Designing a minibinder against dephospho-CoA kinase

The binder covers a mostly helical surface of a gammaproteobacterial dephospho-CoA kinase, where hydrophobic patches lie among charged and polar side chains. All structures and binding effects here are computed rather than measured.

Target sequence: MALVIGVTGGIASGKTTVADLFHQEFGIEIVDADIVARQVVEPKSQGLKAIAQHFGQSVIQQDGTLDRATLREIIFSDPSQKEWLNNLLHPMIRTKMLSELAKVQSEYALLVIPLMVENNLQALADKVLVVDVEEQTQIQRTVERDQVDAVQAKAILSSQATREQRLAIADYVIKNNTENQKLLPQITELHKKFLEISRENR

Starting binder, the first working design: QRRRERRRFFEDFYDEMFERLAERTGDPDAFELSEFYAANVENGDDDDHDFLSFYYLLLILFPPEYSLYIRIFYAFYLSIYR

Predicted complex (target, then binder):
């Protein structure tokens, strides 16, 4: 199984840009934890079939996709159905994530986990790469991207893991604070290190 | 008591943020997301220890274009109960 580099960062840090550059420049395959979770219930999946068998065909739209509004309504006030759904999904998502990682053919894999610290998921990776930005840069980018004011952006940041908490789990750091911090040289240097680690474990 | 104060702050902030999102996009799912989150915050005292399963539930029950908002809301949800 390929070496797994977990990638995380705070809001507006550019973690997706970093992962995409590893892929574009060096052919490194990416597994995104949030995308994997959604794939468990895509059309014709075992997850969607199990949901339809339990809740009935009313939760399946004519195009074969999950009827999210209908399912929300069913579980909204019924804790036993919510619990049933949680017990189905959690192990399926974990199994799907491990299966996607096992399919990686590049020298190592990037596992992108947006809320890695918040969900305590760092143990899923062999090494953790944090895309680091200063709080003021995060605020400015969030204001520009998400059409919120600075007070709201600050409130969003304060609800998430702090920069210190993210750096505490980091084995490696890429800095993306300003236009002067070029990503490609940092990515290239880390790529060499990850190749060395991957080849030592063989 | 601190949880109840955090809950009120969360509800006020979240409602304002999602009102702006719904106005900007015209998307009816933004209002449903707010209502679903509010209901789960109110019931969190009873069974709130499986946070990761709740995160996965949000990802499943709401469209992919809301992933950023799901992460923001979930972080607020965690700040109430941790």
């Amino acid at each position: 199984m390929a070496l797994v580099i977990g990638v995380t960062g705070g809001i507006a840090s550019g973690k997706t840009t970093v992962a995409d550059l590893f892929h574009q420049e060096f052919g490194i395959e990416i597994v995104d934890a949030d995308i994997v979770a959604r794939q468990v219930v895509e059309p014709k999946s075992q997850g969607l079939k199990a949901i339809a068998q339990h809740f009935g065909q009313s939760v399946i739209q004519q195009d074969g996709t999950l009827d999210r509004a209908t399912l929300r309504e069913i579980i909204f006030s019924d804790p036993s159905q919510k619990e049933w759904l949680n017990n189905l999904l959690h192990p399926m998502i974990r199994t799907k994530m491990l299966s996607e990682l096992a399919k990686v053919q590049s020298e190592y894999a990037l596992l992108v986990i947006p809320l890695m610290v918040e969900n305590n998921l760092q143990a899923l990776a062999d090494k953790v790469l944090v895309v680091d930005v200063e709080e003021q840069t995060q605020i400015q980018r969030t204001v520009e991207r998400d059409q919120v004011d600075a007070v709201q952006a600050k409130a969003i940041l304060s609800s998430q893991a702090t920069r210190e908490q993210r750096l505490a789990i980091a084995d490696y750091v890429i800095k993306n604070n300003t236009e002067n911090q070029k990503l490609l040289p940092q990515i290239t240097e880390l790529h060499k290190k990850f190749l060395e680690i991957s080849r030592e474990n063989r | 008591q601190r949880r109840r104060e955090r809950r009120r702050f969360f509800e006020d902030f979240y409602d304002e943020m999602f009102e702006r999102l719904a106005e900007r996009t015209g998307d009816p799912d933004a209002f449903e997301l707010s209502e679903f989150y509010a209901a789960n915050v109110e019931n969190g005292d009873d069974d709130d220890h499986d946070f990761l399963s709740f995160y996965y539930l949000l990802l499943i029950l709401f469209p992919p274009e809301y992933s950023l908002y799901i992460r923001i809301f979930y972080a607020f949800y965690l700040s109430i109960y941790r």

1. Binder Phe13 contacts target Gln152 and Ile156, Glu16 grazes Gln152, and Ser53 and Tyr74 hydrogen-bond to target His90 and Asn119, respectively. Is predicted binding gained or reduced with F13Y, E16G, S53V and Y74I? Greatly reduced. Both hydrogen bonds vanish, Tyr13 shifts to target Val151, and glycine may destabilize the first helix.

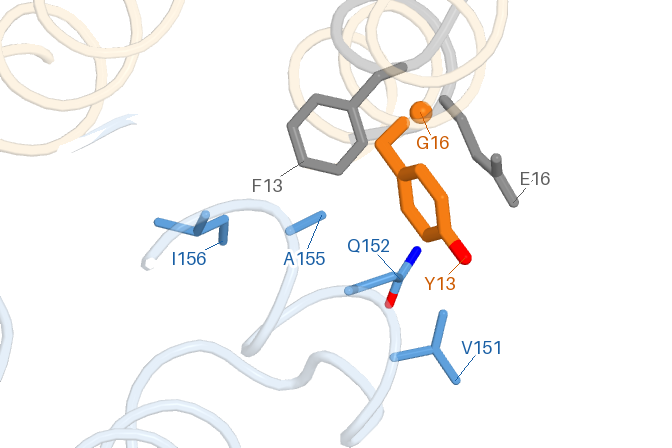
F13Y and E16G near target Gln152 and Ile156, with old side chains gray, new ones orange and target residues blue. Each close-up shows one of several predicted models, with close polar atoms joined by dashes; the text counts only contacts that most of the models share.

2. Binder Arg20 grazes target Gln152, while Tyr74 rests on target Leu115 and Asn119. How would modelled binding shift with R20M and Y74M? It would likely weaken. Met20 reaches target Val148, but Met74 only brushes Leu115 and loses the hydrogen bond, which probably costs more.

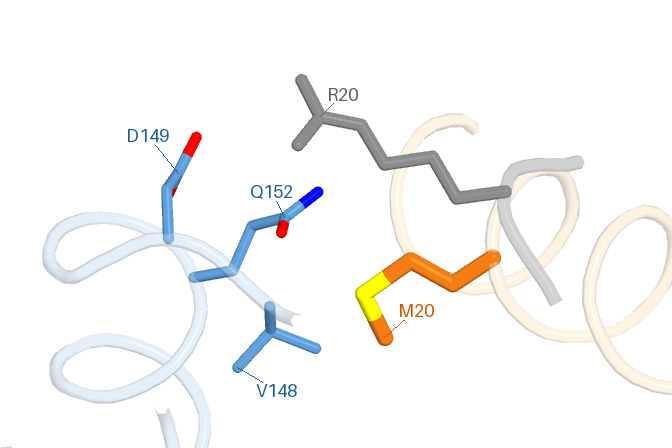
R20M beside target Val148 and Gln152.

3. Beyond Tyr74, binder Leu78 and Arg82 contact target Glu118, while Glu16 lies by target Gln152. Are E16R, Y74W, L78I and R82K enhancing, neutral or detrimental for predicted affinity? Detrimental. Trp74 keeps the bond to target Asn119, but Ile78 and Lys82 scarcely reach Glu118, which may loosen this edge.

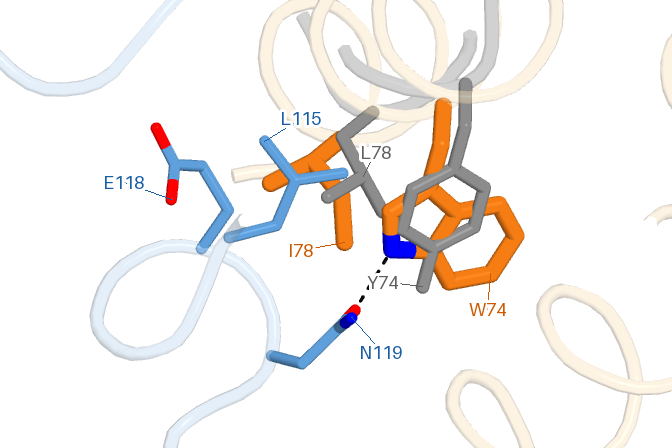
Y74W and L78I with target Leu115, Glu118 and Asn119.

4. Binder Leu68 meets target Ile11 and Arg145, Ala75 meets Ser159 and Gln160, Glu35 grazes Phe76, and Glu42 has no steady partner. Is computed binding gained or reduced with E35Q, E42R, L68T and A75I? Gained, and all four enter the working design. Ile75 additionally reaches target Ile156, plausibly filling space that alanine leaves empty, while Thr68 makes only light contact. No mutation's share is isolated.

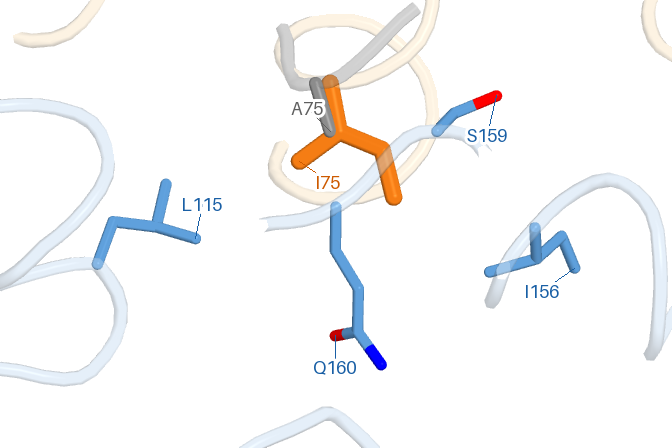
A75I among target Ile156, Ser159 and Gln160.

5. Binder Asp29 pairs with target Arg72, Tyr56 lies against target Ala37, His90 and Ile93, and Leu59 and Pro64 touch target Arg38. How would predicted binding respond to D29W, Y56S, L59W and P64W? It would likely weaken sharply. The binder can no longer be placed reliably, so contacts offer no explanation, though three bulky tryptophans may crowd the interface.

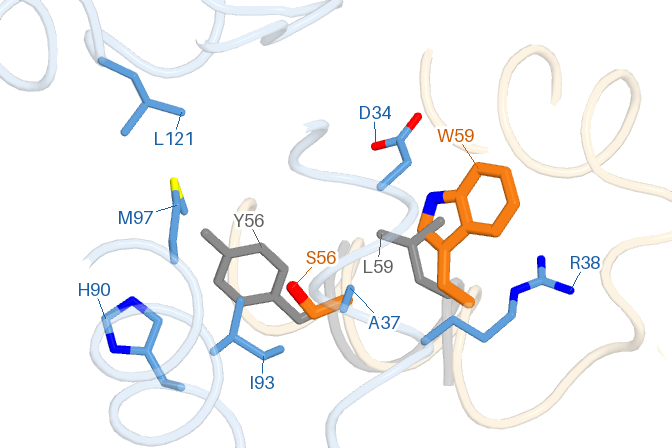
L59W and Y56S near target Arg38, His90 and Ile93.

6. Binder Phe13 now touches target Gln152 and Ala155, and Phe54 touches target Lys82; Asp29 and Tyr56 sit as before. Are F13Y, D29R, F54Y and Y56S enhancing, neutral or detrimental for modelled affinity? Strongly detrimental. Arg29 and Tyr54 disengage, and Ser56 hardly reaches target Ile93. Lost aromatic packing and a positive charge facing target Arg72 are plausible causes.

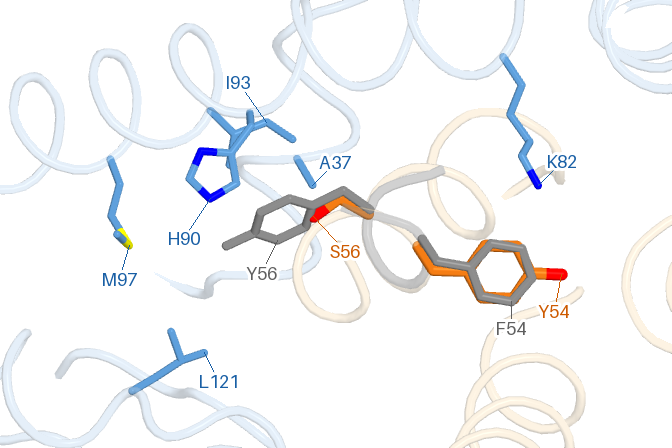
Y56S and F54Y with target Lys82, His90 and Ile93.

7. Binder Pro63 skims target Arg38 and Arg68, while Ile75 nestles against target Ile156. Is predicted binding gained or reduced with P63K and I75K? Greatly reduced. No dependable bound arrangement emerges. Possibly one lysine is repelled by the arginines and the other buries a charge.

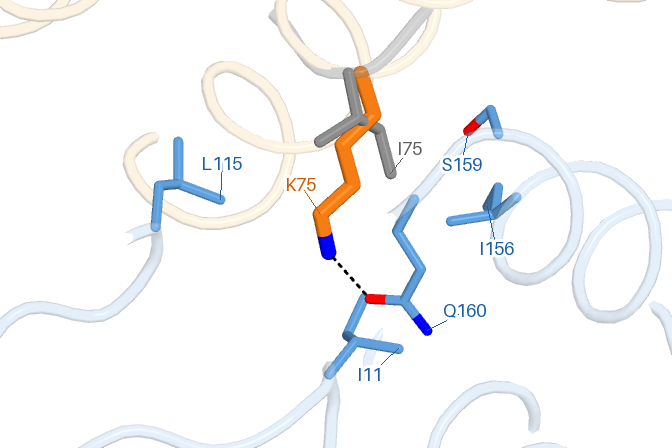
I75K near target Ile11, Leu115 and Ile156.

8. Binder Phe10 and Phe13 border target Ala155, Tyr56 covers target Ala37 and His90, and Pro63 skims the same arginines. How would computed binding shift with F10E, F13N, Y56I and P63D? It would likely weaken. Ile56 trades target Ala37 for Leu89, and the other replacements make only glancing contact. Removing three aromatic rings probably thins the packing.

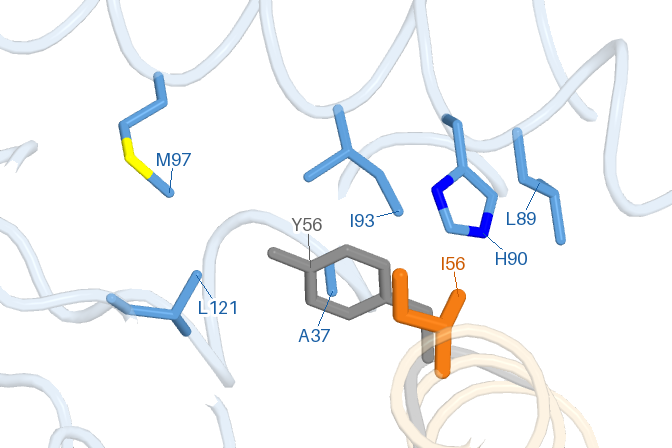
Y56I among target Ala37, Leu89, His90 and Ile93.

9. Binder Glu32 forms a salt bridge with target Arg72, and Leu59 leans on target Asp34 and Arg38. Are E32D and L59A enhancing, neutral or detrimental for predicted affinity? Detrimental. Asp32 preserves the bridge, whereas Ala59 retains only a backbone hydrogen bond to Arg38, suggesting that leucine's bulk matters.

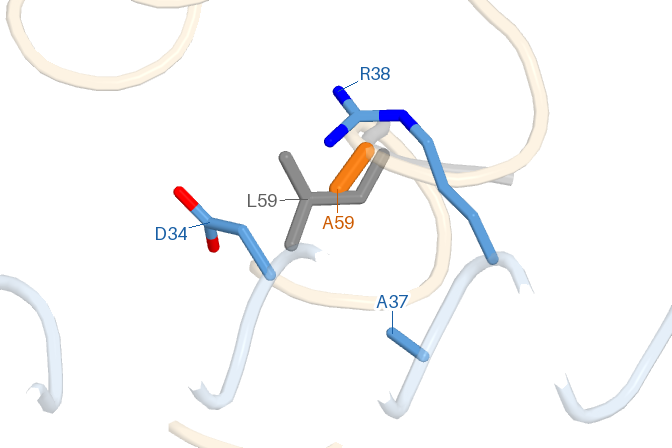
L59A beside target Asp34, Ala37 and Arg38.

10. Binder Phe13 rests on target Gln152 and Ala155, and Met17 on target Val148. Is modelled binding gained or reduced with F13E and M17I? Gained, so both join the working design. Glu13 adds target Val151, Ile17 adds target Gln152 and Ile156, and binder Tyr14 hydrogen-bonds to the backbone of Ala155. Together the mutations seem to seat the first helix more snugly.

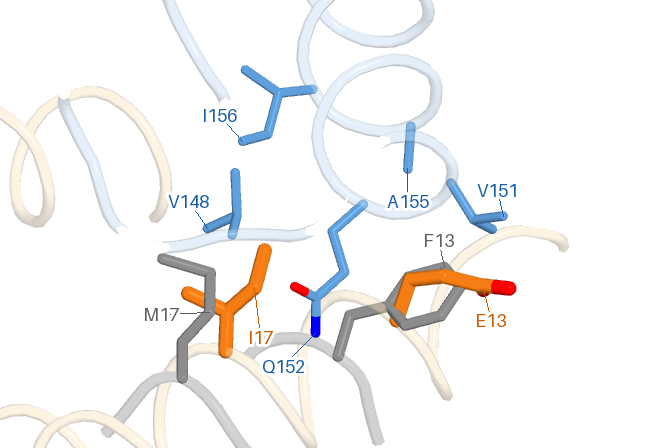
F13E and M17I with target Val148, Val151, Gln152 and Ile156.

11. Binder Asp29 and Phe62 engage target Arg72, Pro64 touches target Arg38, and Tyr69 hydrogen-bonds to the backbone of target Asp146. How would predicted binding change with D29Q, F62W, P64D and Y69K? It would likely weaken. Trp62 keeps its contacts and Asp64 gains a salt bridge to Arg38, apparently too little to offset losing Asp29's bridge and Tyr69's bond.

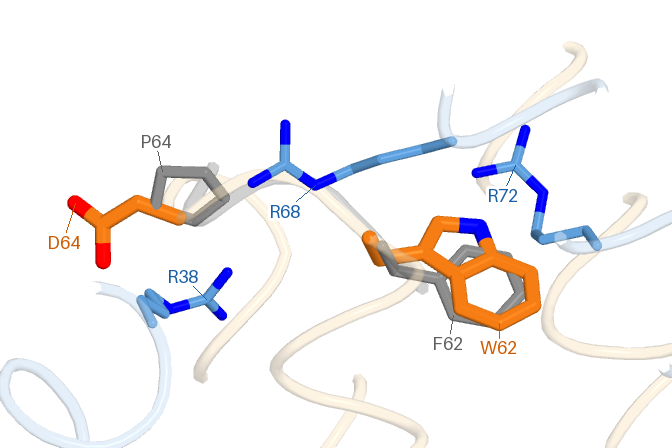
F62W and P64D near target Arg38 and Arg72.

12. Binder Thr68 and Tyr69 contact target Asp146, while Glu16 and Ile70 graze target Gln152 and Arg38, respectively. Are E16Q, T68V, Y69L and I70Q enhancing, neutral or detrimental for computed affinity? Strongly detrimental. Gln70 hydrogen-bonds to Arg38, but Val68 and Leu69 largely release Asp146, suggesting that nonpolar side chains suit this polar spot poorly.

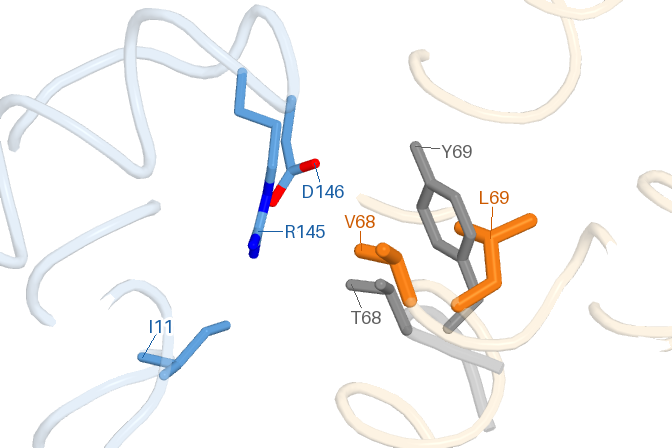
T68V and Y69L with target Ile11, Arg145 and Asp146.

13. Binder Tyr14 hydrogen-bonds to target Ala155 and Ser159, while Leu52, Pro63 and Leu78 touch target Leu121, Arg68 and Glu118, respectively. Is predicted binding gained or reduced with Y14K, L52M, P63K and L78I? Greatly reduced. Met52 and Ile78 keep their partners, so the likelier causes are Lys14, which disengages, and Lys63, which brings positive charge near target arginines.

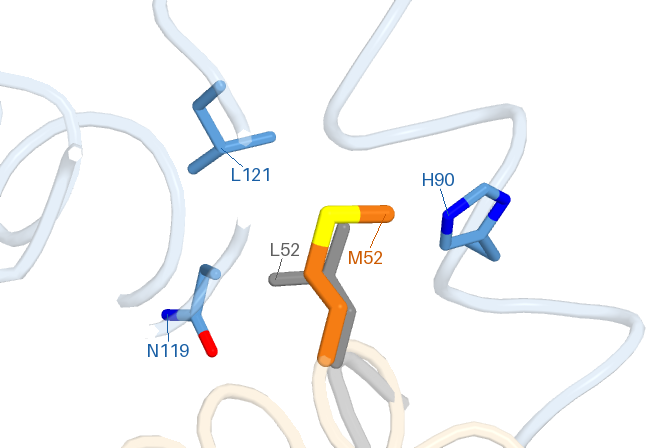
L52M among target His90, Asn119 and Leu121.

14. Binder Tyr55 and Tyr69 hydrogen-bond to target Asp34 and Asp146, respectively, Ile60 meets target Val41 and Leu89, and Pro64 meets target Arg38. How would modelled binding shift with Y55S, I60V, P64K and Y69Q? It would likely weaken sharply. Val60 preserves its contacts, but both tyrosine bonds disappear, perhaps because the replacements are too short. Arg38 may also repel Lys64.

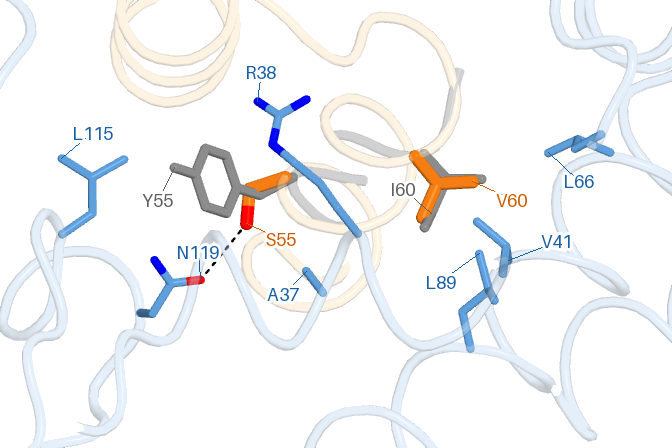
I60V and Y55S near target Val41, Leu89 and Leu115.

15. Binder Arg71 forms a salt bridge with target Asp34, while Asn43 has no lasting contact. Are N43H and R71H enhancing, neutral or detrimental for predicted affinity? Detrimental. His43 stays unengaged, and the mostly uncharged His71 offers Asp34 a hydrogen bond, probably a poor substitute for the charge pair.

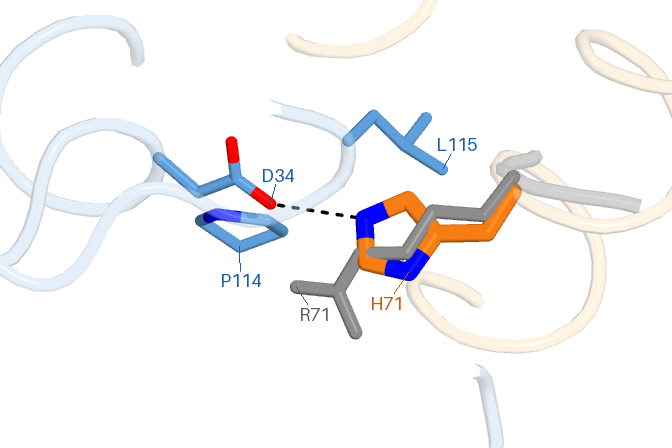
R71H with target Asp34, Pro114 and Leu115.

The best design overall comes from trial 10. It carries F13E, M17I, E35Q, E42R, L68T and A75I, and is predicted to bind far better than the start.

Final sequence: QRRRERRRFFEDEYDEIFERLAERTGDPDAFELSQFYAANVRNGDDDDHDFLSFYYLLLILFPPEYSTYIRIFYIFYLSIYR

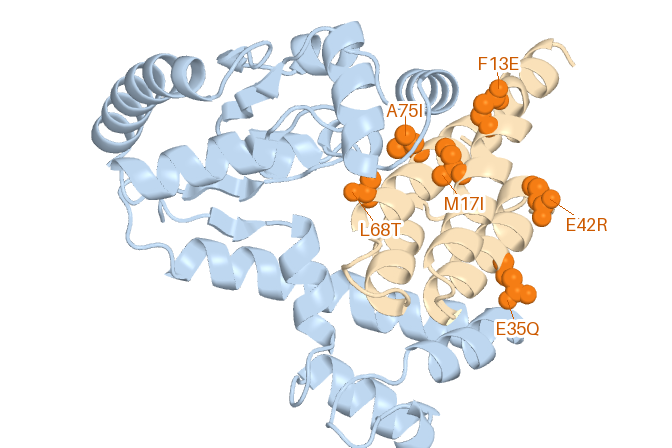
The final complex, with the target pale blue, the binder pale orange and side chains that differ from the start as orange spheres.

The predictions favor a binder with substantial hydrophobic side chains in its third helix: Tyr56 against target His90 and Ile93, Leu59 along target Arg38, and Ile60 against target Val41 and Leu89. They also favor isoleucines at binder positions 17 and 75, both meeting target Ile156. Binder tyrosines 14, 55, 69 and 74 supply hydrogen bonds, while Arg71 pairs with target Asp34, and acids at binder positions 29 and 32 pair with target Arg72.

Designs fare worse in the predictions when they shrink binder residues 55, 56 or 59, replace those tyrosines, break the salt bridges, or put positive charge at position 75 or beside the target's arginines. Because every trial combines mutations, each single-position preference remains an inference.